# Designing a minibinder against a DUF3293 protein

Target, a DUF3293 domain-containing protein from Xanthomonadales: MDPAALHRLYAACHYDVRLPGGGRATLRIGEPLPAPLADWLADAPFAAFITAYNPRSRLQSAAHNRAAQRTLLREIRSVAGARVLPGAGHLPGQRWREPSLLVAGLALTAVDTLACRHSQNAIVLAHRNAATQLRGYGDMRNDV

Starting binder, 92 residues: MEGFSLDQLEEVLDQVFDDISQEDMKEFARLARESIRNDPAPELSPEEVEEIVELLDEEPSLVPVYLDFIPPSVIRNFLISYYKKNGLEIPQ

In silico complex, binder last:
């Protein structure tokens, strides 16, 4: 799938986050941060929606993906002040779903390092004061 | 459910976790912590066991990341109880 087609696919996804008190909120590319996530974000300028599942968008076994996600979670938690909520990316009306993590308290450079270490094509940035952004890497990198 | 592999149970669990209440997630996390501590996987050091147990106490919703360390019988029994509690038909 070419980079433009992948970008359109990721922009169509719903990025669901399980809230600490129960229920969920959904991030959408180009939309503002939902109010429950603004409360959770507190003073952080953004959160990153990131996963270790299916590097380079290539399907892996469930066991390999769980192990990679445990590694990613450990790396995130090694940073003092990092906060995490579980989530998943999915396409409405389809069975596909990809377990993910919403992370606050990391510098953007640290987020980029983790995404590249886990060979991810893109992440989603949930900004406090701007539209939710798709951030691509490699062929999906937007160097404007 | 009987005789299902972890991957088959995980598929069912993924559907359950999309809709699971915080109360039921906390109960599953409690069962998971108990089983991990009392019957630790051989690849886990005692320090790793306690790190996982502490994390799942803090963030119960992260249990699915650690399914490889939970005995399948614990997962299976939880699913049966969950289906009964929610008036769902137990899969054949």
């Amino acid at each position: 799938m070419d980079p433009a087609a992948l970008h359109r696919l990721y922009a169509a996804c719903h990025y669901d986050v399980r809230l600490p008190g129960g229920g969920r909120a959904t991030l959408r590319i180009g939309e503002p941060l939902p109010a429950p996530l603004a409360d959770w974000l507190a003073d952080a300028p953004f959160a990153a929606f990131i996963t270790a599942y299916n590097p380079r968008s290539r399907l892996q076994s469930a066991a390999h993906n769980r192990a990679a996600q445990r590694t990613l979670l450990r790396e995130i938690r090694s940073v003092a002040g990092a906060r995490v909520l579980p989530g998943a990316g999915h396409l409405p009306g389809q069975r596909w779903r990809e377990p993910s993590l919403l992370v606050a308290g990391l510098a953007l450079t640290a987020v980029d390092t983790l995404a590249c270490r886990h060979s991810q094509n893109a992440i989603v940035l949930a900004h406090r004061n701007a539209a939710t952004q798709l951030r691509g890497y490699g062929d999906m990198r937007n160097d404007v | 459910m009987e005789g299902f592999s972890l991957d088959q149970l995980e598929e069912v669990l993924d559907q359950v976790f999309d809709d699971i209440s915080q109360e039921d997630m906390k109960e599953f996390a409690r069962l998971a912590r108990e089983s991990i501590r009392n019957d630790p996987a051989p690849e886990l050091s005692p320090e790793e066991v306690e790190e996982i147990v502490e994390l799942l106490d803090e963030e119960p919703s992260l249990v699915p990341v650690y399914l490889d360390f939970i005995p399948p019988s614990v997962i299976r029994n939880f699913l049966i109880s969950y289906y009964k509690k929610n008036g769902l038909e137990i899969p054949q």

The site is rich in arginine. A target helix presents R66, R70, L73 and R77, beside strands carrying R18, R24 and P86 and a loop carrying R97. The binder initially meets it mainly through helices 1 and 4.

Every structure and every gain, loss or tie below is computed, not measured. Each round makes substitutions in the incumbent, the best binder so far.

## Round 1: Q22→F / L62→E / F69→V

How do these substitutions affect the starting binder?

Prediction: They are expected to reduce affinity greatly. No reliable pose emerges to explain why. Binder L62 had rested against target L73 and P86, a nonpolar patch that probably suits glutamate poorly.

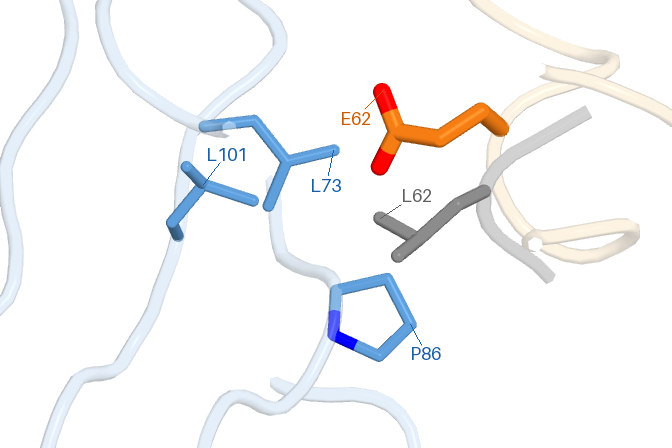
L62→E near target L73, P86 and L101, with the old side chain gray, the new one orange and target residues blue. Dashes in these pictures mark polar contacts in a single prediction; some don't hold up in repeat predictions, and the text doesn't count them.

## Round 2: F4→Y / D19→E

What follows from adding a hydroxyl and lengthening an acid?

Prediction: The pair is expected to enhance affinity, and this design becomes the incumbent. Neither position touches the target steadily, before or after. Elsewhere, binder L6 gains packing against target R66 while binder D18 loses packing against target R97, so the contacts offer no clear explanation.

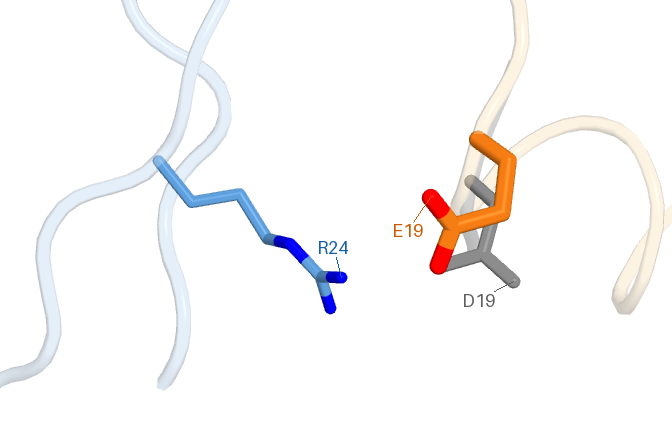
D19→E with target R24.

## Round 3: E10→Y / D18→S / Q22→N

What if two acids become neutral and an amide shortens?

Prediction: Reduced affinity is expected. Binder N22 hydrogen-bonds to target R18 and the backbone of P20 and G21. However, position 10 loses its salt bridge to target R66, and position 18 those to R24 and R97, which may outweigh the gain.

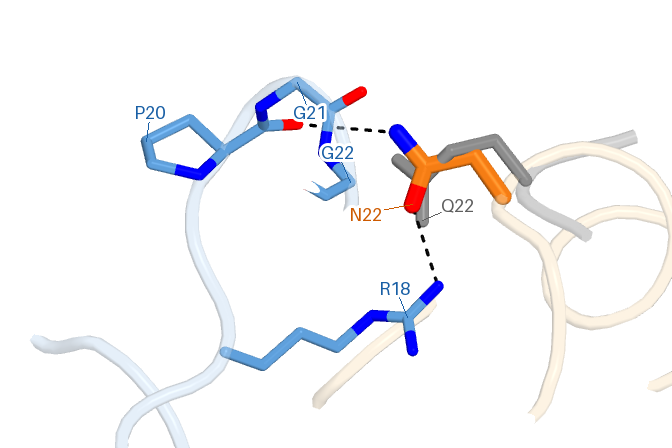
Q22→N with target R18, P20, G21 and G22.

## Round 4: Q22→R / L67→F / D68→G

How does a less negative binder fare?

Prediction: Affinity is expected to stay about level, so the incumbent remains. In a shifted pose, binder G68 replaces salt bridges to target R66 and R70 with backbone hydrogen bonds. The binder's F67 backbone also bonds to R66, and its R22 to target G21, perhaps compensating.

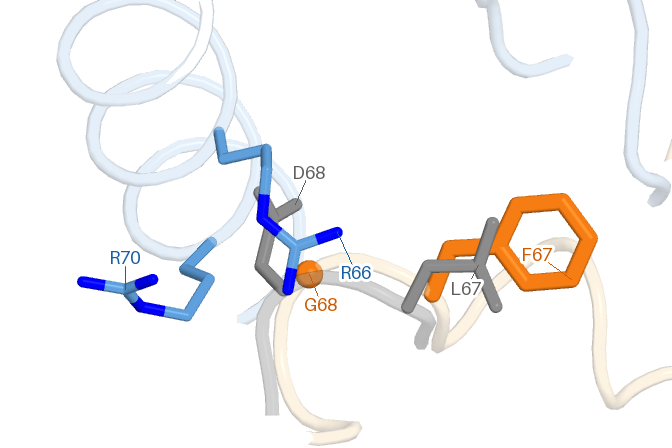
D68→G and L67→F with target R66 and R70, the old binder overlaid on the new pose.

## Round 5: E10→Y / D18→S / I20→Q

What happens when Y10 and S18 accompany a loop glutamine?

Prediction: This combination is expected to reduce affinity sharply. Salt bridges to target R66, R24 and R97 disappear again, and binder Q20 only grazes target R18, as isoleucine did. Unlike round 3, no new hydrogen bonds appear, which may explain the steeper fall.

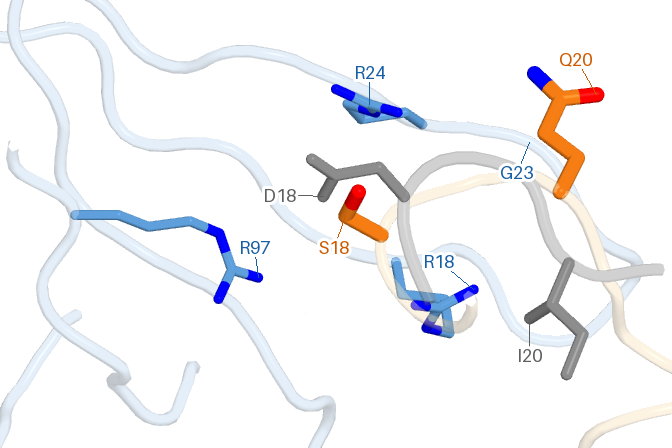
D18→S and I20→Q with target R18, G23, R24 and R97.

## Round 6: L55→W / L62→I

Does reshaping two leucines matter?

Prediction: It is expected to reduce affinity. Binder W55 adds target R74 to its packing partners, but binder I62 scarcely reaches target L73, and binder Y66 loses that contact. Looser packing around this leucine is a plausible cost.

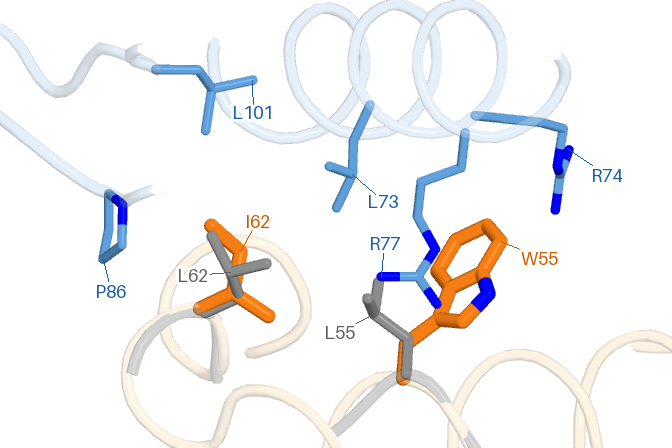
L55→W and L62→I with target L73, R74, R77 and P86.

## Round 7: D7→N / F69→L

What comes of trading an acid for an amide and a ring for leucine?

Prediction: The expected result is reduced affinity. Binder N7 holds target R66 by a hydrogen bond instead of a salt bridge. Binder L69 still meets target R70, but binder V65 loses its backbone bond there. Either substitution could be responsible.

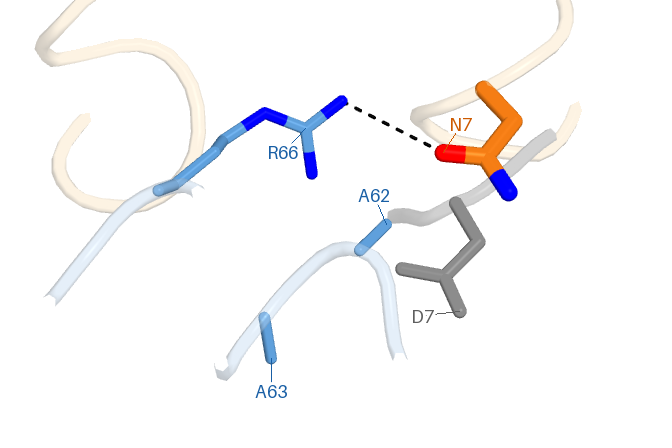
D7→N with target A62, A63 and R66.

## Round 8: F17→L / E51→D / Y66→Q

How does the binder respond to three smaller side chains?

Prediction: Together they are expected to reduce affinity. Binder L17 keeps the backbone bond to target R18, and position 51 has no lasting contact either way. Binder Q66 retains target R70 but loses L73, suggesting that the tyrosine ring usefully spans both.

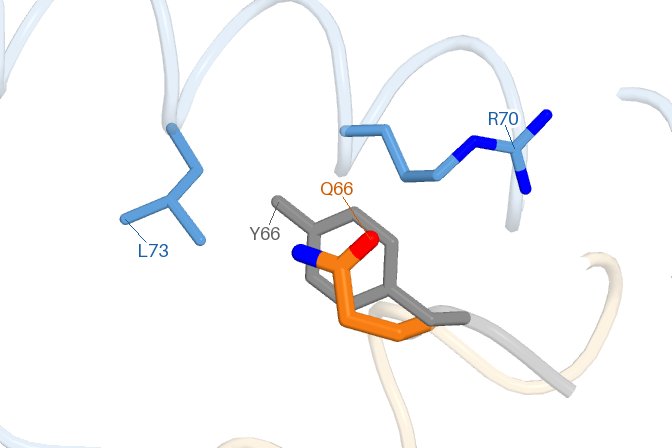
Y66→Q with target R70 and L73.

## Round 9: D7→M / D18→Q / L67→E

What if helix 1 gives up two acids and helix 4 gains one?

Prediction: A large reduction in affinity is expected. Binder M7 lets go of target R66, and binder Q18 cannot form salt bridges with target R24 and R97. Binder E67 lies against R66 without pairing with its charge, apparently a poor replacement.

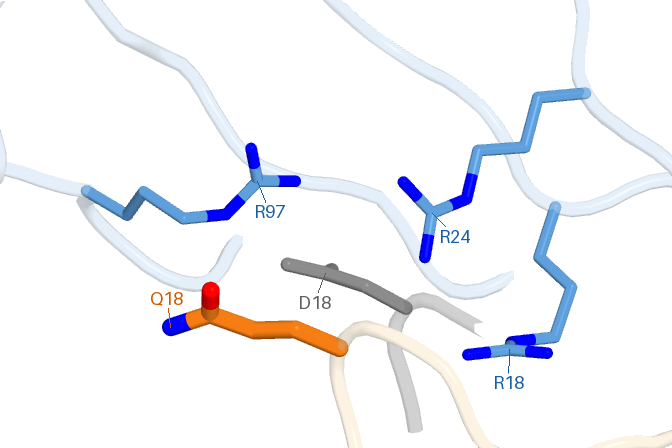
D18→Q with target R18, R24 and R97.

## Round 10: I20→E / V65→W / L67→W

What do a loop acid and two tryptophans do?

Prediction: They are expected to reduce affinity severely. The variant cannot be placed with confidence, so the cause is uncertain. Binder V65 had nestled against target Q69 and R70, where tryptophan may be too bulky.

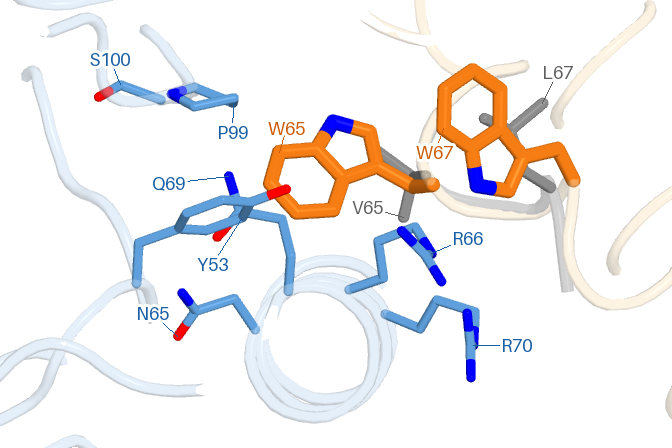
V65→W and L67→W near target R66, Q69 and R70, the variant overlaid on the earlier pose.

## Round 11: E59→P / F69→R

How do a loop proline and a helix 4 arginine fare?

Prediction: Greatly reduced affinity is expected. Binder F69 had leaned on target R70, and arginine now puts a positive charge beside it, making repulsion a likely contributor. Position 59 stays peripheral, although neighboring binder E58 loses its salt bridge to target R77.

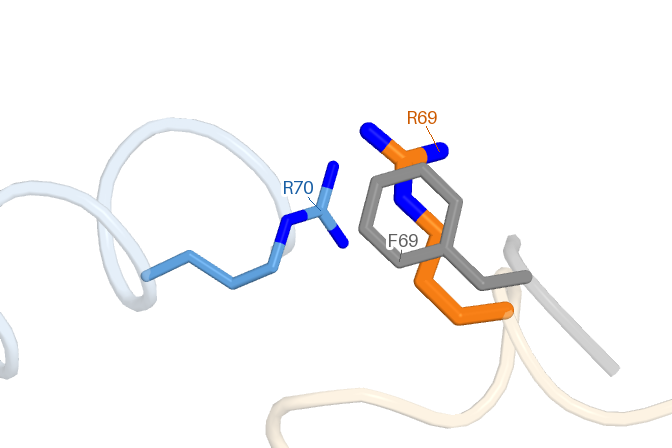
F69→R with target R70.

## Round 12: Q22→D / L55→E / D68→G

What results from adding two acids and removing another?

Prediction: Enhanced affinity is expected, and all three substitutions enter the incumbent. Binder D22 forms a salt bridge with target R18 and a hydrogen bond to the G21 backbone. Binder E55 pairs with target R77 while still touching L73, and binder F17 gains packing against target R18 and P86. These gains seem to outweigh the losses, which include position 68's salt bridges.

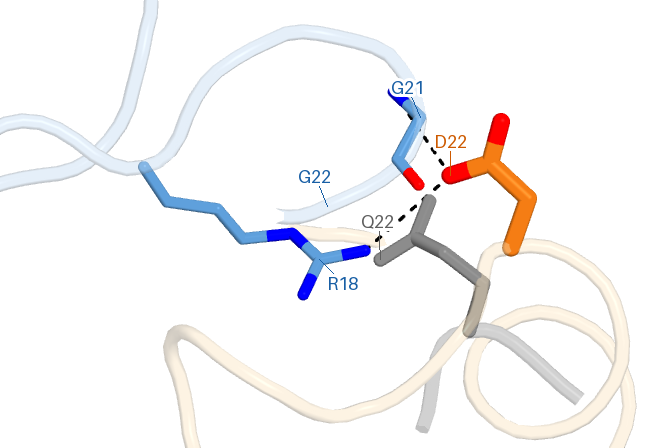
Q22→D with target R18, G21 and G22.

## Round 13: D14→S / D22→Y / F69→Y

What is the effect of three hydroxyl-bearing side chains?

Prediction: The set is expected to reduce affinity. Binder Y69 adds a hydrogen bond to target R70, but positions 14 and 22 surrender salt bridges to target R97 and R18, respectively, possibly the larger effect.

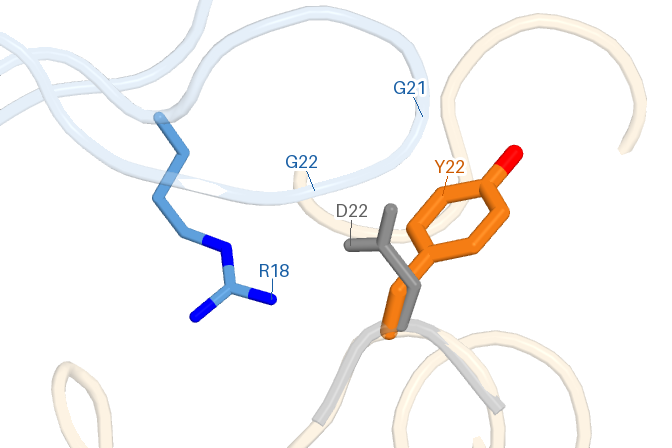
D22→Y with target R18, G21 and G22, the old binder overlaid on the new pose.

## Round 14: L6→E / F17→Y / D18→E

What happens as helix 1 grows more polar?

Prediction: Affinity is expected to fall. Binder E6 only brushes target R66, and binder Y17 lacks phenylalanine's packing against target R18 and P86. Binder E18 gains a salt bridge to target R97, but in the shifted pose binder D7 and E10 lose theirs to R66.

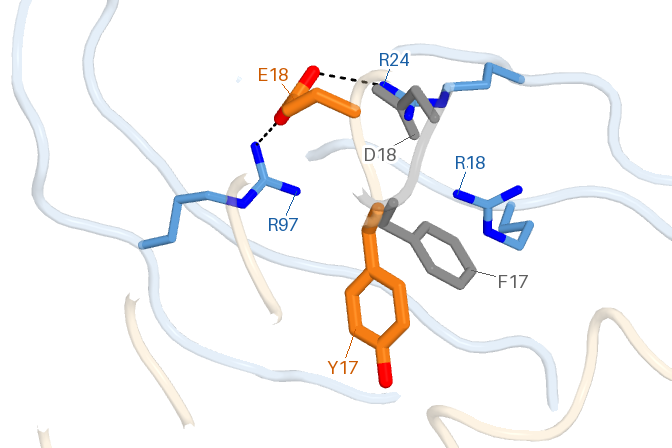
D18→E and F17→Y with target R18, R24 and R97, the old binder overlaid on the new pose.

## Round 15: D22→W / M25→W / I52→Y

How does the interface take three new aromatics?

Prediction: They are expected to reduce affinity markedly. Binder W25 meets target R18, and binder Y52 reaches target R70 and R74. Yet position 22 loses its salt bridge and hydrogen bond, and binder D18 its backbone bond to target G23. The added bulk may disrupt the fit along the strands.

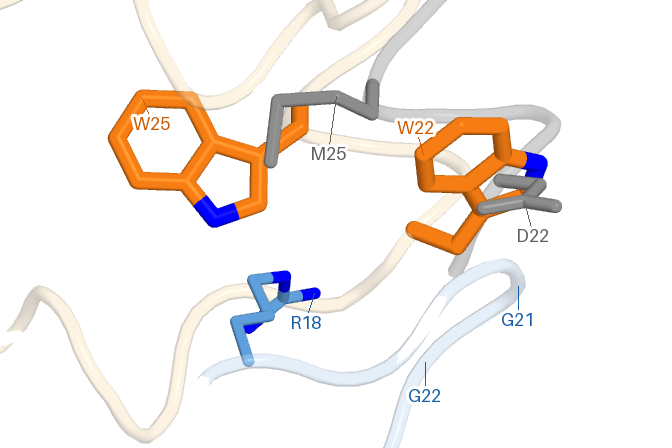
D22→W and M25→W with target R18, G21 and G22.

## Round 16: D14→Q / I20→D / L62→Y

What if an acid moves into the loop and position 62 grows?

Prediction: This is expected to reduce affinity. Binder D20 pairs with target R18 and R24, while position 14 loses its bridge to R97. The pose shifts, with binder Y62 against target P20 and L85 instead of L73 and P86, hinting that leucine fits better.

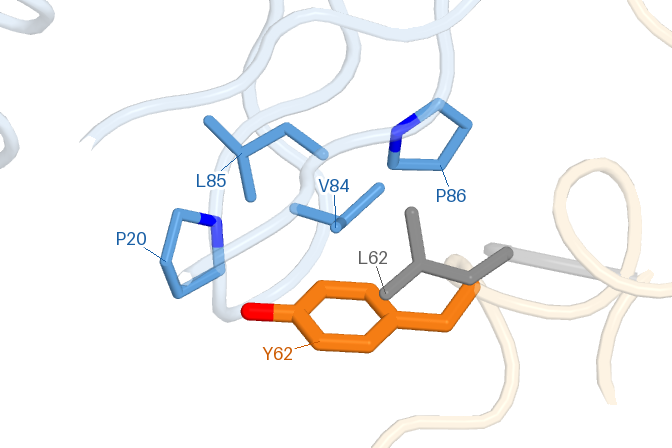
L62→Y with target P20, V84, L85 and P86, the old binder overlaid on the new pose.

## Round 17: D18→F / D22→Q / E55→L

What follows when a phenylalanine arrives and two positions revert?

Prediction: The trio is expected to enhance affinity, giving a new incumbent. Binder F18 spreads across target D16, V17, R18, R24, G87 and A88, replacing an acid that sat near the like-charged D16. Binder E19 takes over the R24 salt bridge. Binder Q22 hydrogen-bonds to target R18, and binder L55 rests on target R77. The ring is the likeliest contributor, though it is never tested alone.

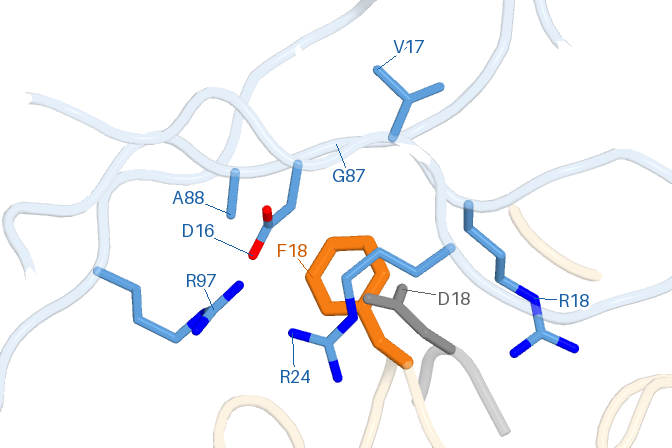
D18→F with target D16, V17, R18, R24, G87 and A88.

## Round 18: F18→N / E19→R / F69→L

What comes of replacing two rings and reversing a charge?

Prediction: A steep reduction in affinity is expected. Binder N18 keeps only a glancing contact with target R24, and binder R19 loses the salt bridge to it. Binder L69 still touches target R70, so the damage probably lies mostly along the strands.

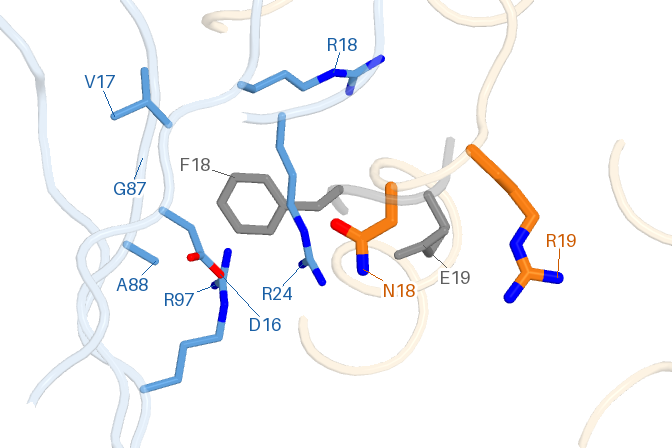
F18→N and E19→R with target D16, R18, R24 and A88.

## The resulting binder

The best design comes from round 17: MEGYSLDQLEEVLDQVFFEISQEDMKEFARLARESIRNDPAPELSPEEVEEIVELLDEEPSLVPVYLGFIPPSVIRNFLISYYKKNGLEIPQ

It carries F4→Y / D18→F / D19→E / D68→G, together expected to enhance affinity greatly over the start, and its interface is confidently predicted.

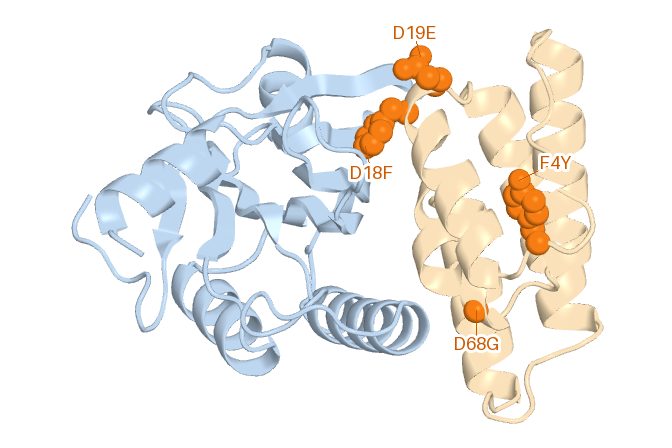
The final complex, with the target pale blue, the binder pale orange and side chains that differ from the start as orange spheres.

## What this target wants

Along the target's strands, the predictions favor phenylalanines at binder positions 17 and 18, with glutamate at 19 facing target R24. Target R18 takes hydrogen bonds from the binder backbone at 17, 20 and 21, and pairs well with glutamine or aspartate at 22.

Along the target's helix, they favor binder acids at 7 and 10 and leucine at 6 around target R66. Binder L55, L62, V65, Y66 and F69 supply largely nonpolar cover for target R70, L73, R77 and nearby P86. Position 55 also accepts glutamate, and the acid at 68 appears dispensable.

The predictions disfavor positive charge at binder positions 19 and 69, large aromatics at 22 and 65, and replacing L62. Because every substitution comes in a group, these preferences remain inferences.